An exposed β-strand edge poses an awkward chemical problem: a binder has to match its backbone hydrogen bonds while fitting side chains among the greasy and charged groups on either side. The target here, an isochorismatase family protein from Bacteroidota, presented such strands, flanked by helices and loops, to an 85-residue minibinder. All structures and binding effects below were computed rather than measured, so they may be mistaken.

Target sequence: MHKSVAPTGPEKVITKNNPNSFRETELMDYLKENNISNLVITGMMTDVCVAATTRAAMDLGFENTIISDAVTTRNRELHGKSLPANRVTETYLAGLNVLGGLYSKVESTEDFLK

Starting binder: DDVVVSAAAGNGLVYEVDDVVDDDGRRRLRVRIINANGKLVVLTVPPNIAVIFDAPNVDVDRRRRAVASPDDEDRFPVVVVVARQ

In silico complex, binder last:
Amino acid sequence: MHKSVAPTGPEKVITKNNPNSFRETELMDYLKENNISNLVITGMMTDVCVAATTRAAMDLGFENTIISDAVTTRNRELHGKSLPANRVTETYLAGLNVLGGLYSKVESTEDFLK
Amino acid sequence: DDVVVSAAAGNGLVYEVDDVVDDDGRRRLRVRIINANGKLVVLTVPPNIAVIFDAPNVDVDRRRRAVASPDDEDRFPVVVVVARQ
């Protein structure tokens, strides 16, 4: 059942129930229908949805670029240790950029627009 | 016509999508993002590339704008995909 008539536009809004945006959604079908093979990834949280979607996208054959200054997260805590949001972001982006960028390139906005 | 940085979140992300028409009458898409540093980022969406805005709680309105904050915890995350057909 569709709920509303929105103006046709270039954006697609997908509701999901998992951090991985591909899991049990129409995302894969939409991207394939539009002949998309390259993703620019932004959003939050760097260590949750961004990470999960990026890894899933690589597994599905997409090439990814994360915009490092267009992702964010919150402070984390594990076993009593407080981890500042900026450290969490740095660590996850470094991990997503390993293997020569297999999972994703990571570029600042400035570098991406060159 | 530029996106003004909102003081309300400070640490959140805001993006907007605008249609522009060049001198040839062709539609181009611009994605404008207020990044985590509060600076305006403008991306022109190339062919065959999708811009993913992946967030756990996104308020999308008819101005093609989404606002997300890391202080919000919502169990129904949203992804917004911007792609040129």

Each step was made on the best design so far, and its substitutions were carried forward only where I say so.

The first step was Leu13Phe/Ala55Trp. Leu13, in the binder's first strand, lay against target Gly43, Met44 and Thr72, while Ala55, in the fourth strand, just grazed target Met44. The pair was predicted to be deleterious, and no reliable bound structure emerged. Two large aromatic rings may have crowded the target's Met44 loop, though neither could be blamed individually.

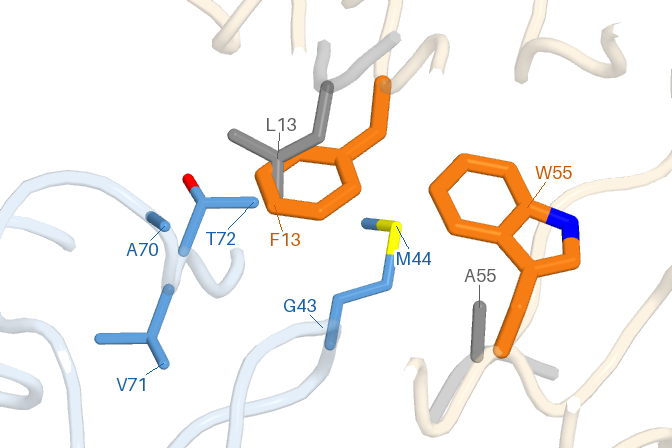
Leu13Phe/Ala55Trp near target Gly43, Met44 and Thr72, with old side chains in gray, new ones in orange and target residues in blue. Here and below, any dashes link polar atoms that lie close in one sampled model; some don't hold up in repeat predictions, and the text doesn't count them.

Next came Ala50Met, in the fourth strand. The alanine touched target Ile36, and its backbone hydrogen-bonded to target Asn38 and Val40. This variant was predicted to bind worse and could not be placed on the target with confidence. Plausibly, a long side chain was hard to accommodate where the two backbones ran so close together.

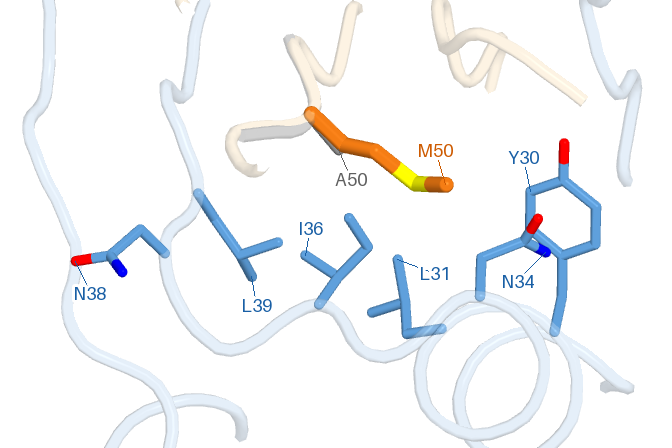
Ala50Met with target Tyr30, Leu31, Ile36 and Asn38.

Ala83Met changed another alanine touching target Ile36, this time from the seventh strand. The substitution was predicted to be neutral. The methionine reached target Tyr30 and Asn34 as well as Ile36, and its backbone bonded to target Pro10. There was apparently room here, but the added contacts brought no net advantage.

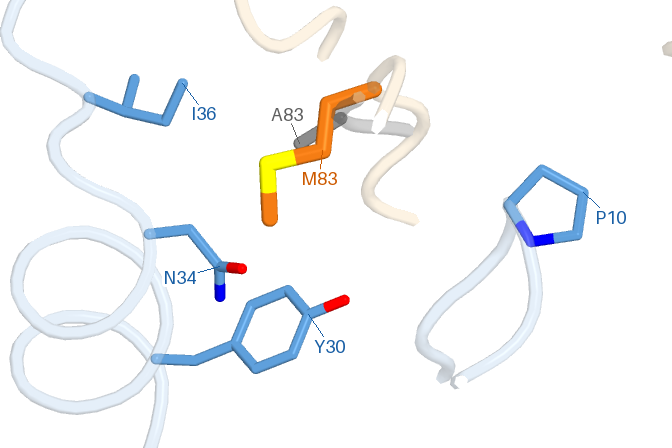
Ala83Met with target Pro10, Tyr30, Asn34 and Ile36.

Gln85Ala shortened the binder's C-terminal residue, which had only brushed target Asn34. The result was equivalent by the score. The alanine made no lasting contact and the binder shifted: its Val45 met target Phe112, while its Pro77 and Val79 lost backbone bonds to target Lys16 and Ile14. The glutamine itself seemed to contribute little.

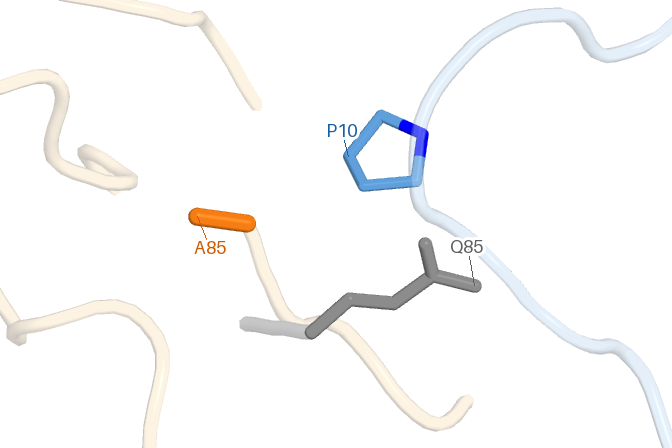
Gln85Ala and target Pro10, with the old binder superimposed on the new pose.

Leu13Val/Ala50Phe combined a smaller residue beside target Gly43, Met44 and Thr72 with a larger one beside target Ile36. The design was inferior by the score, with no trustworthy pose to inspect. Given the earlier methionine result, bulk at binder position 50 was a reasonable suspect, but this step did not separate the two substitutions.

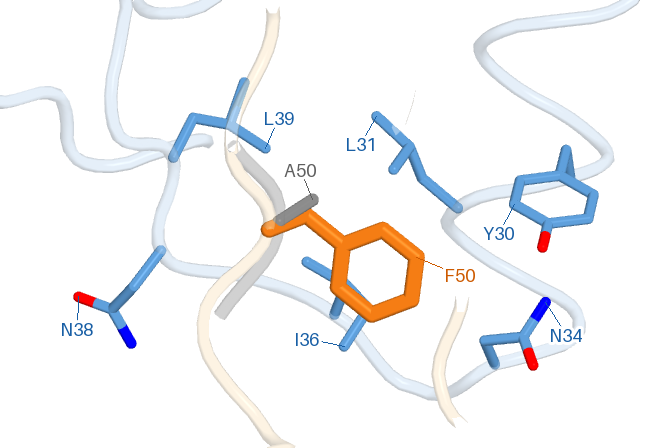
The Ala50Phe substitution among target Tyr30, Leu31, Ile36 and Leu39.

Val81Ile added one carbon to a seventh-strand residue that contacted target Tyr30 and paired with the backbone of target Lys12. Predicted binding was essentially unchanged. Ile81 now lay against target Glu11, and binder Val82 took over the Lys12 and Tyr30 interactions, while binder Pro77 and Val79 lost their backbone bonds. The strand appeared to have slid by one residue, suggesting that it could pair in more than one register.

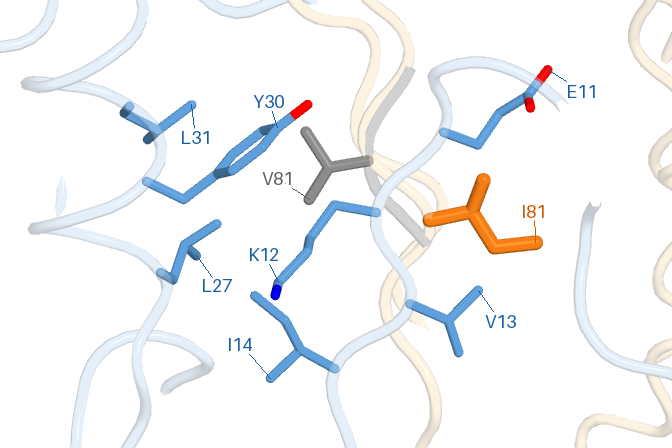
Val81Ile with target Glu11, Lys12, Ile14 and Tyr30.

Ile49Leu moved a side-chain branch in the loop before the fourth strand, where isoleucine touched target Asn38 and Val40. It was predicted to be neutral. Leucine kept only the Val40 contact, so a similar hydrophobic group seemed sufficient.

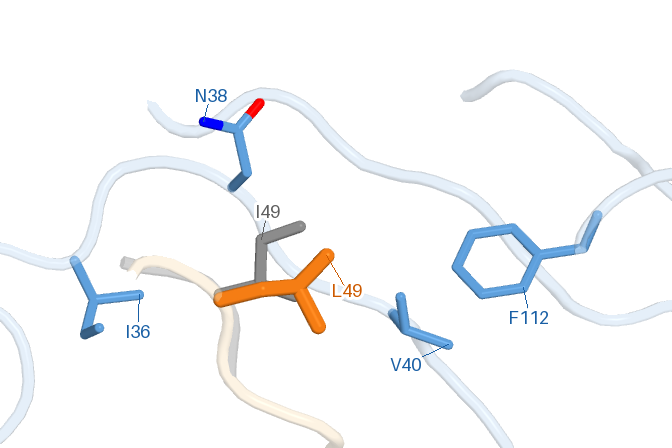
Ile49Leu with target Ile36, Asn38, Val40 and Phe112.

Val79Lys/Arg84Lys placed two lysines in the seventh strand. Val79 had paired with the backbone of target Ile14 and touched Ile14 and Ser21, whereas Arg84 had no consistent partner. The modelled interface improved, and this became the best design so far. Lys79 rested against target Val13, and Lys84 lay along target Tyr30 and hydrogen-bonded to Asn34. Binder residues 18 to 20 also picked up the target's N-terminal segment, although contacts with target Pro10 were lost.

Lysine offers a flexible hydrocarbon stem and a polar tip, a sensible match for neighbouring tyrosine and asparagine. The change of partner at position 79 also suggested a shift in strand register. Either substitution, or both, could have produced the gain.

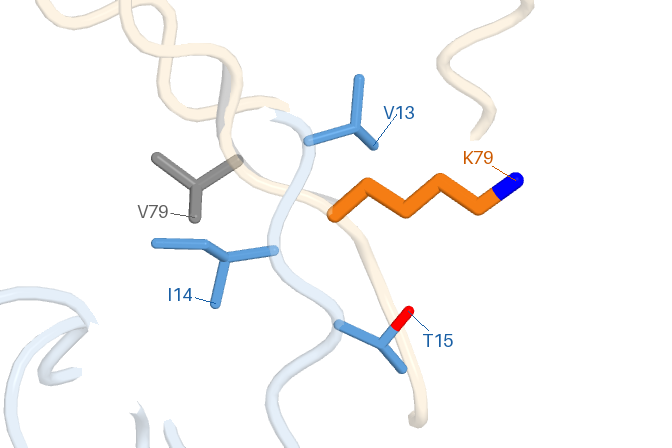
Val79Lys beside target Val13, Ile14 and Thr15, with the old binder overlaid on the new pose.

With both lysines in place, the next step was Ile49Leu/Ala68Pro. Ile49 contacted target Asn38 and Val40, and Ala68, in the sixth strand, contacted target Met44. The pair was predicted to be strongly deleterious and yielded no dependable complex. Since Ile49Leu alone had been neutral in the starting design, proline was the likelier cause. It lacks a backbone amide hydrogen and restricts backbone angles, both of which tend to disrupt a sheet.

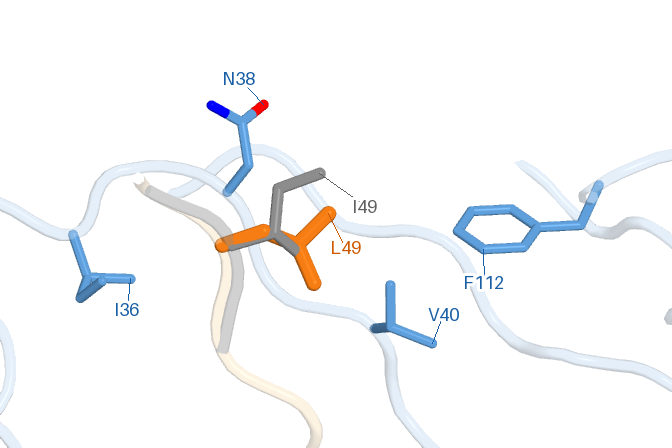
The Ile49Leu substitution beside target Asn38 and Val40.

Phe53Val removed a fourth-strand ring that by then made only glancing contact with target Thr42. The variant was predicted to bind worse. Valine grazed the same threonine, and binder residues 18 to 20 let go of the target's N-terminal segment. The local contacts did not explain the result; perhaps the ring supported the binder's own fold.

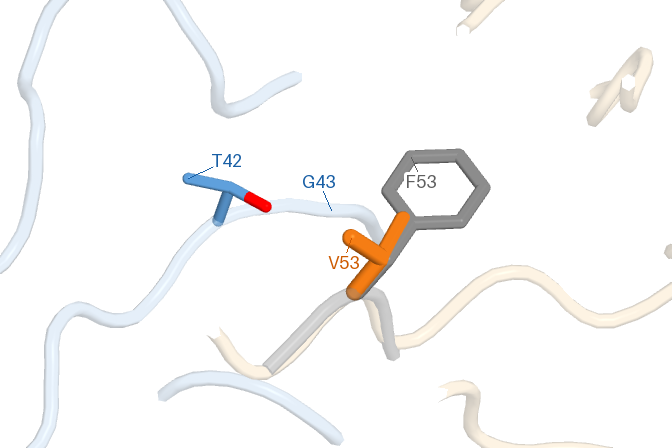
Phe53Val with target Thr42 and Gly43.

Val78Ser altered a seventh-strand residue that leaned on target Lys16 and shared a backbone hydrogen bond with it. The substitution was predicted to be beneficial and was carried forward. Serine preserved both interactions. Elsewhere, binder Leu29, Ala55 and Pro56 gained contacts with target Pro10, Met44 and Cys49, respectively, while bonds to the target's N-terminal segment disappeared, so those were evidently dispensable. A small polar group may have suited the lysine's surroundings, but the unchanged local contacts left the cause uncertain.

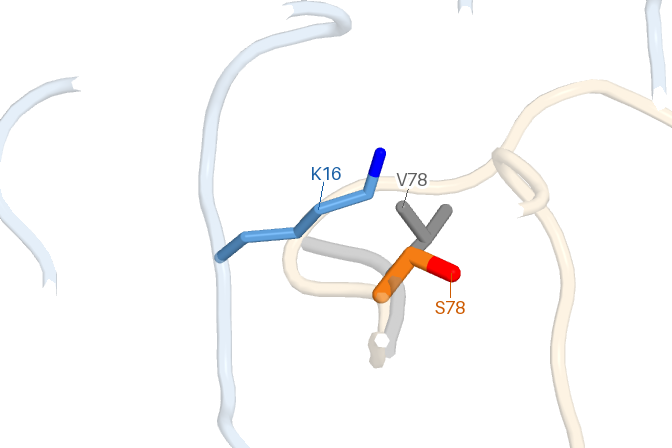
Val78Ser beside target Lys16.

Leu13Val/Ala50Met returned to the leucine against target Gly43, Met44 and Thr72 and the alanine against target Ile36. The modelled interface deteriorated. Val13 touched only target Met44, whereas Met50 kept its backbone bonds and reached target Tyr30, Leu31 and Ile36. Meanwhile, binder Lys84 lost its contact with Tyr30, so the methionine may have competed for that surface. This agreed with the poor result for Ala50Met alone, and showed that touching more residues need not help.

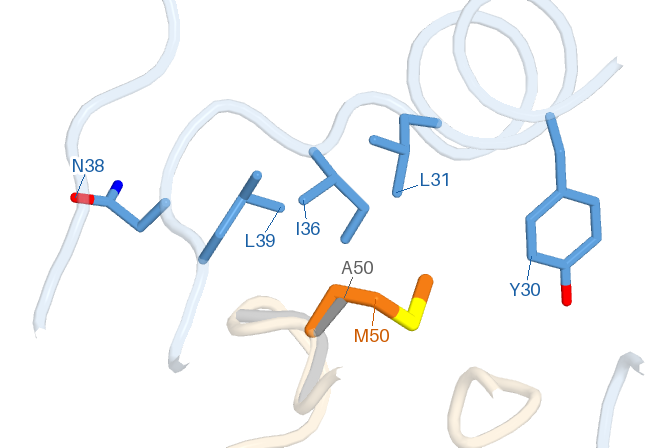
Ala50Met among target Tyr30, Leu31, Ile36 and Leu39.

Asp54Phe replaced a fourth-strand carboxylate that formed a salt bridge with target Lys16 and hydrogen bonds with target Ser21 and Thr53. It was inferior by the score. Phenylalanine retained the backbone bonds to target Thr42 and Met44 and settled against Ile41, Cys49, Val50 and Thr53 of the target. The ring therefore found room, but its hydrophobic contacts probably could not repay the loss of a well-matched polar network.

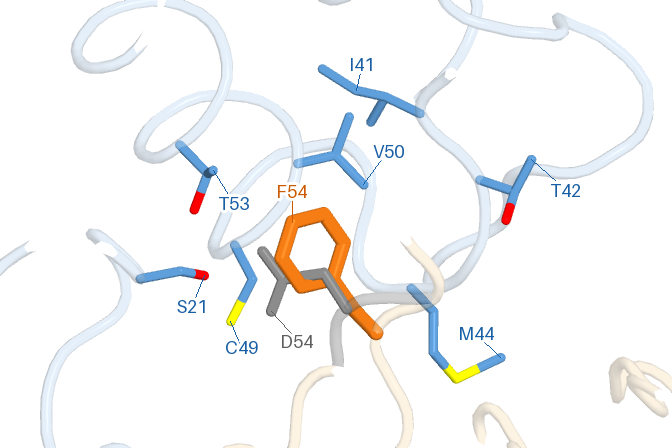
Asp54Phe with target Ser21, Ile41, Cys49, Val50 and Thr53.

Ala66Tyr enlarged a sixth-strand residue that had no persistent contact with the target. The design was predicted to bind far better and became the best design so far. Tyrosine lay against target Glu11 and Val13 and hydrogen-bonded to Glu11. Binder Leu13, Val17 and Leu43 also gained contacts with target Ala70, Glu11 and Leu113, respectively, although binder Ala50 drew away from target Ile36. The tyrosine likely bridged a gap that alanine could not, covering nonpolar surface while offering the glutamate a polar partner.

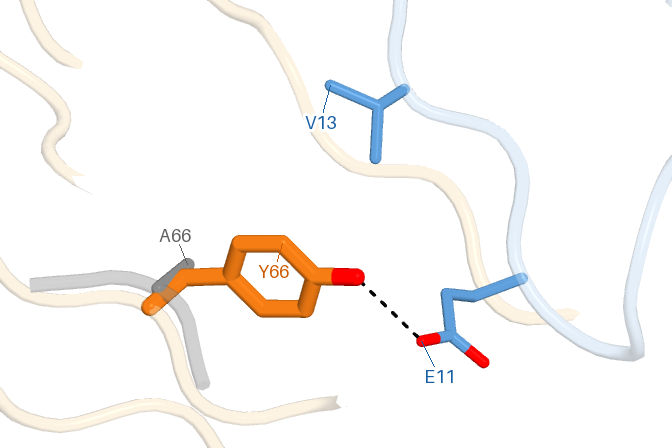
Ala66Tyr with target Glu11 and Val13.

Tyr66Arg then exchanged that ring, with its hydrogen bond and its contacts with target Glu11 and Val13, for a positive charge. The modelled interface deteriorated sharply. Arginine formed a salt bridge with Glu11 but did not reproduce the close fit against either residue. Surface coverage thus seemed to matter more than charge pairing here, perhaps because a flexible, well-hydrated side chain is costly to pin down.

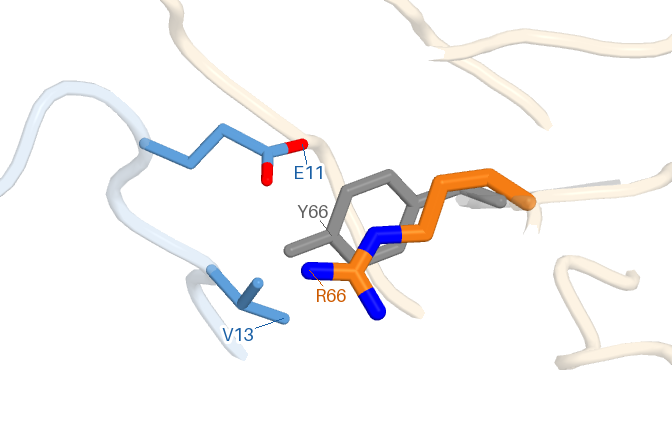
Tyr66Arg with target Glu11 and Val13.

Val17Thr/Lys79Ser introduced two hydroxyl groups. Val17, in the first strand, had touched target Glu11, and Lys79 had touched target Val13. Together they were predicted to be neutral. Thr17 hydrogen-bonded to Glu11, but binder Arg64 lost its salt bridge to that glutamate, and Ser79 only skimmed the target strand. One polar interaction may simply have replaced another, and lysine at position 79 did not appear essential in this setting.

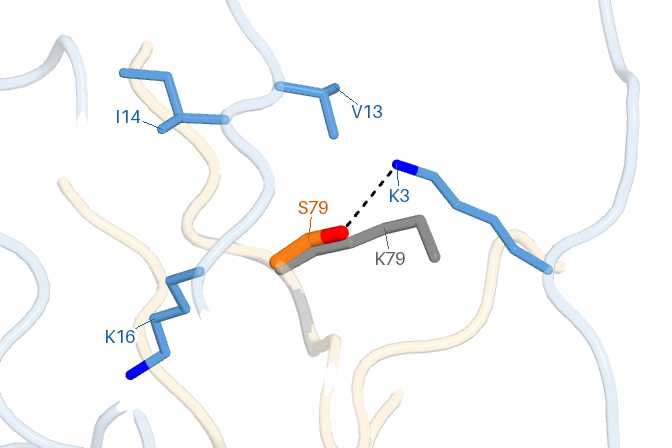
Lys79Ser with target Val13, Ile14 and Lys16.

Leu13Val was then made alone, at a point when the leucine contacted target Gly43, Met44, Ala70 and Thr72. It was about level by the score and was not kept. Valine retained only Met44, and binder Leu43 moved from target Phe112 and Leu113 to Ile67 and Thr109. This tolerance pointed to position 50 as the likely problem in both earlier pairs containing Leu13Val, although their backgrounds differed.

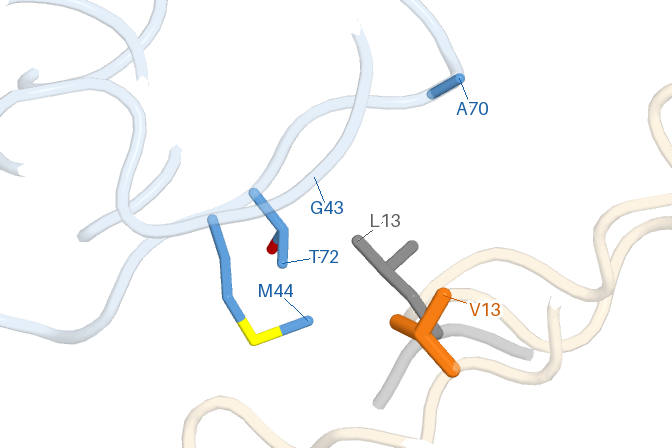
Leu13Val with target Gly43, Met44, Ala70 and Thr72.

The best design overall carried Ala66Tyr/Val78Ser/Val79Lys/Arg84Lys. It was predicted to bind far better than the starting binder, and its interface was modelled with confidence.

Final binder: DDVVVSAAAGNGLVYEVDDVVDDDGRRRLRVRIINANGKLVVLTVPPNIAVIFDAPNVDVDRRRRYVASPDDEDRFPSKVVVAKQ

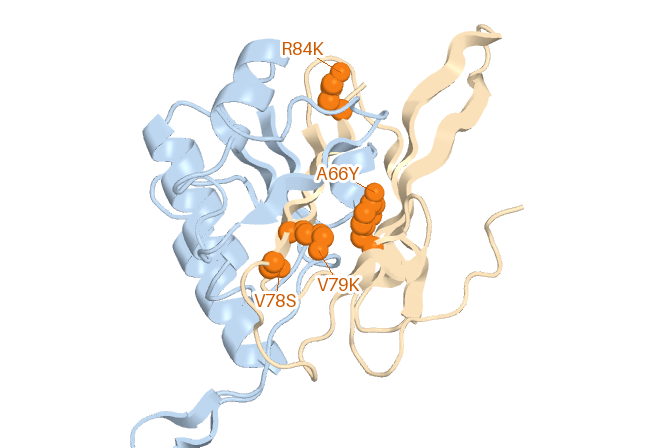
The final complex, with the target in pale blue, the binder in pale orange and the side chains of Ala66Tyr/Val78Ser/Val79Lys/Arg84Lys as orange spheres.

What the predictions favored against this target was backbone pairing along two strands: binder positions 50, 52 and 54 with the target's Asn38 to Met44 stretch, and positions 78, 80 and 82 with its Lys12 to Lys16 stretch. On that framework, they favored a small alanine at 50, an aspartate at 54 to satisfy target Lys16, Ser21 and Thr53, and especially a tyrosine at 66 to cover target Glu11 and Val13. Serine was preferred to valine at 78, and phenylalanine to valine at 53, for less obvious reasons. The lysines at 79 and 84 helped as a pair, with Lys84 engaging target Tyr30 and Asn34.

Conservative aliphatic substitutions at binder positions 13, 49 and 81 were tolerated, as were those tried at 83 and 85. The predictions argued against bulk at 50, a hydrophobic ring at 54, arginine in place of the tyrosine at 66, large aromatics at 13 and 55 together and, probably, proline at 68.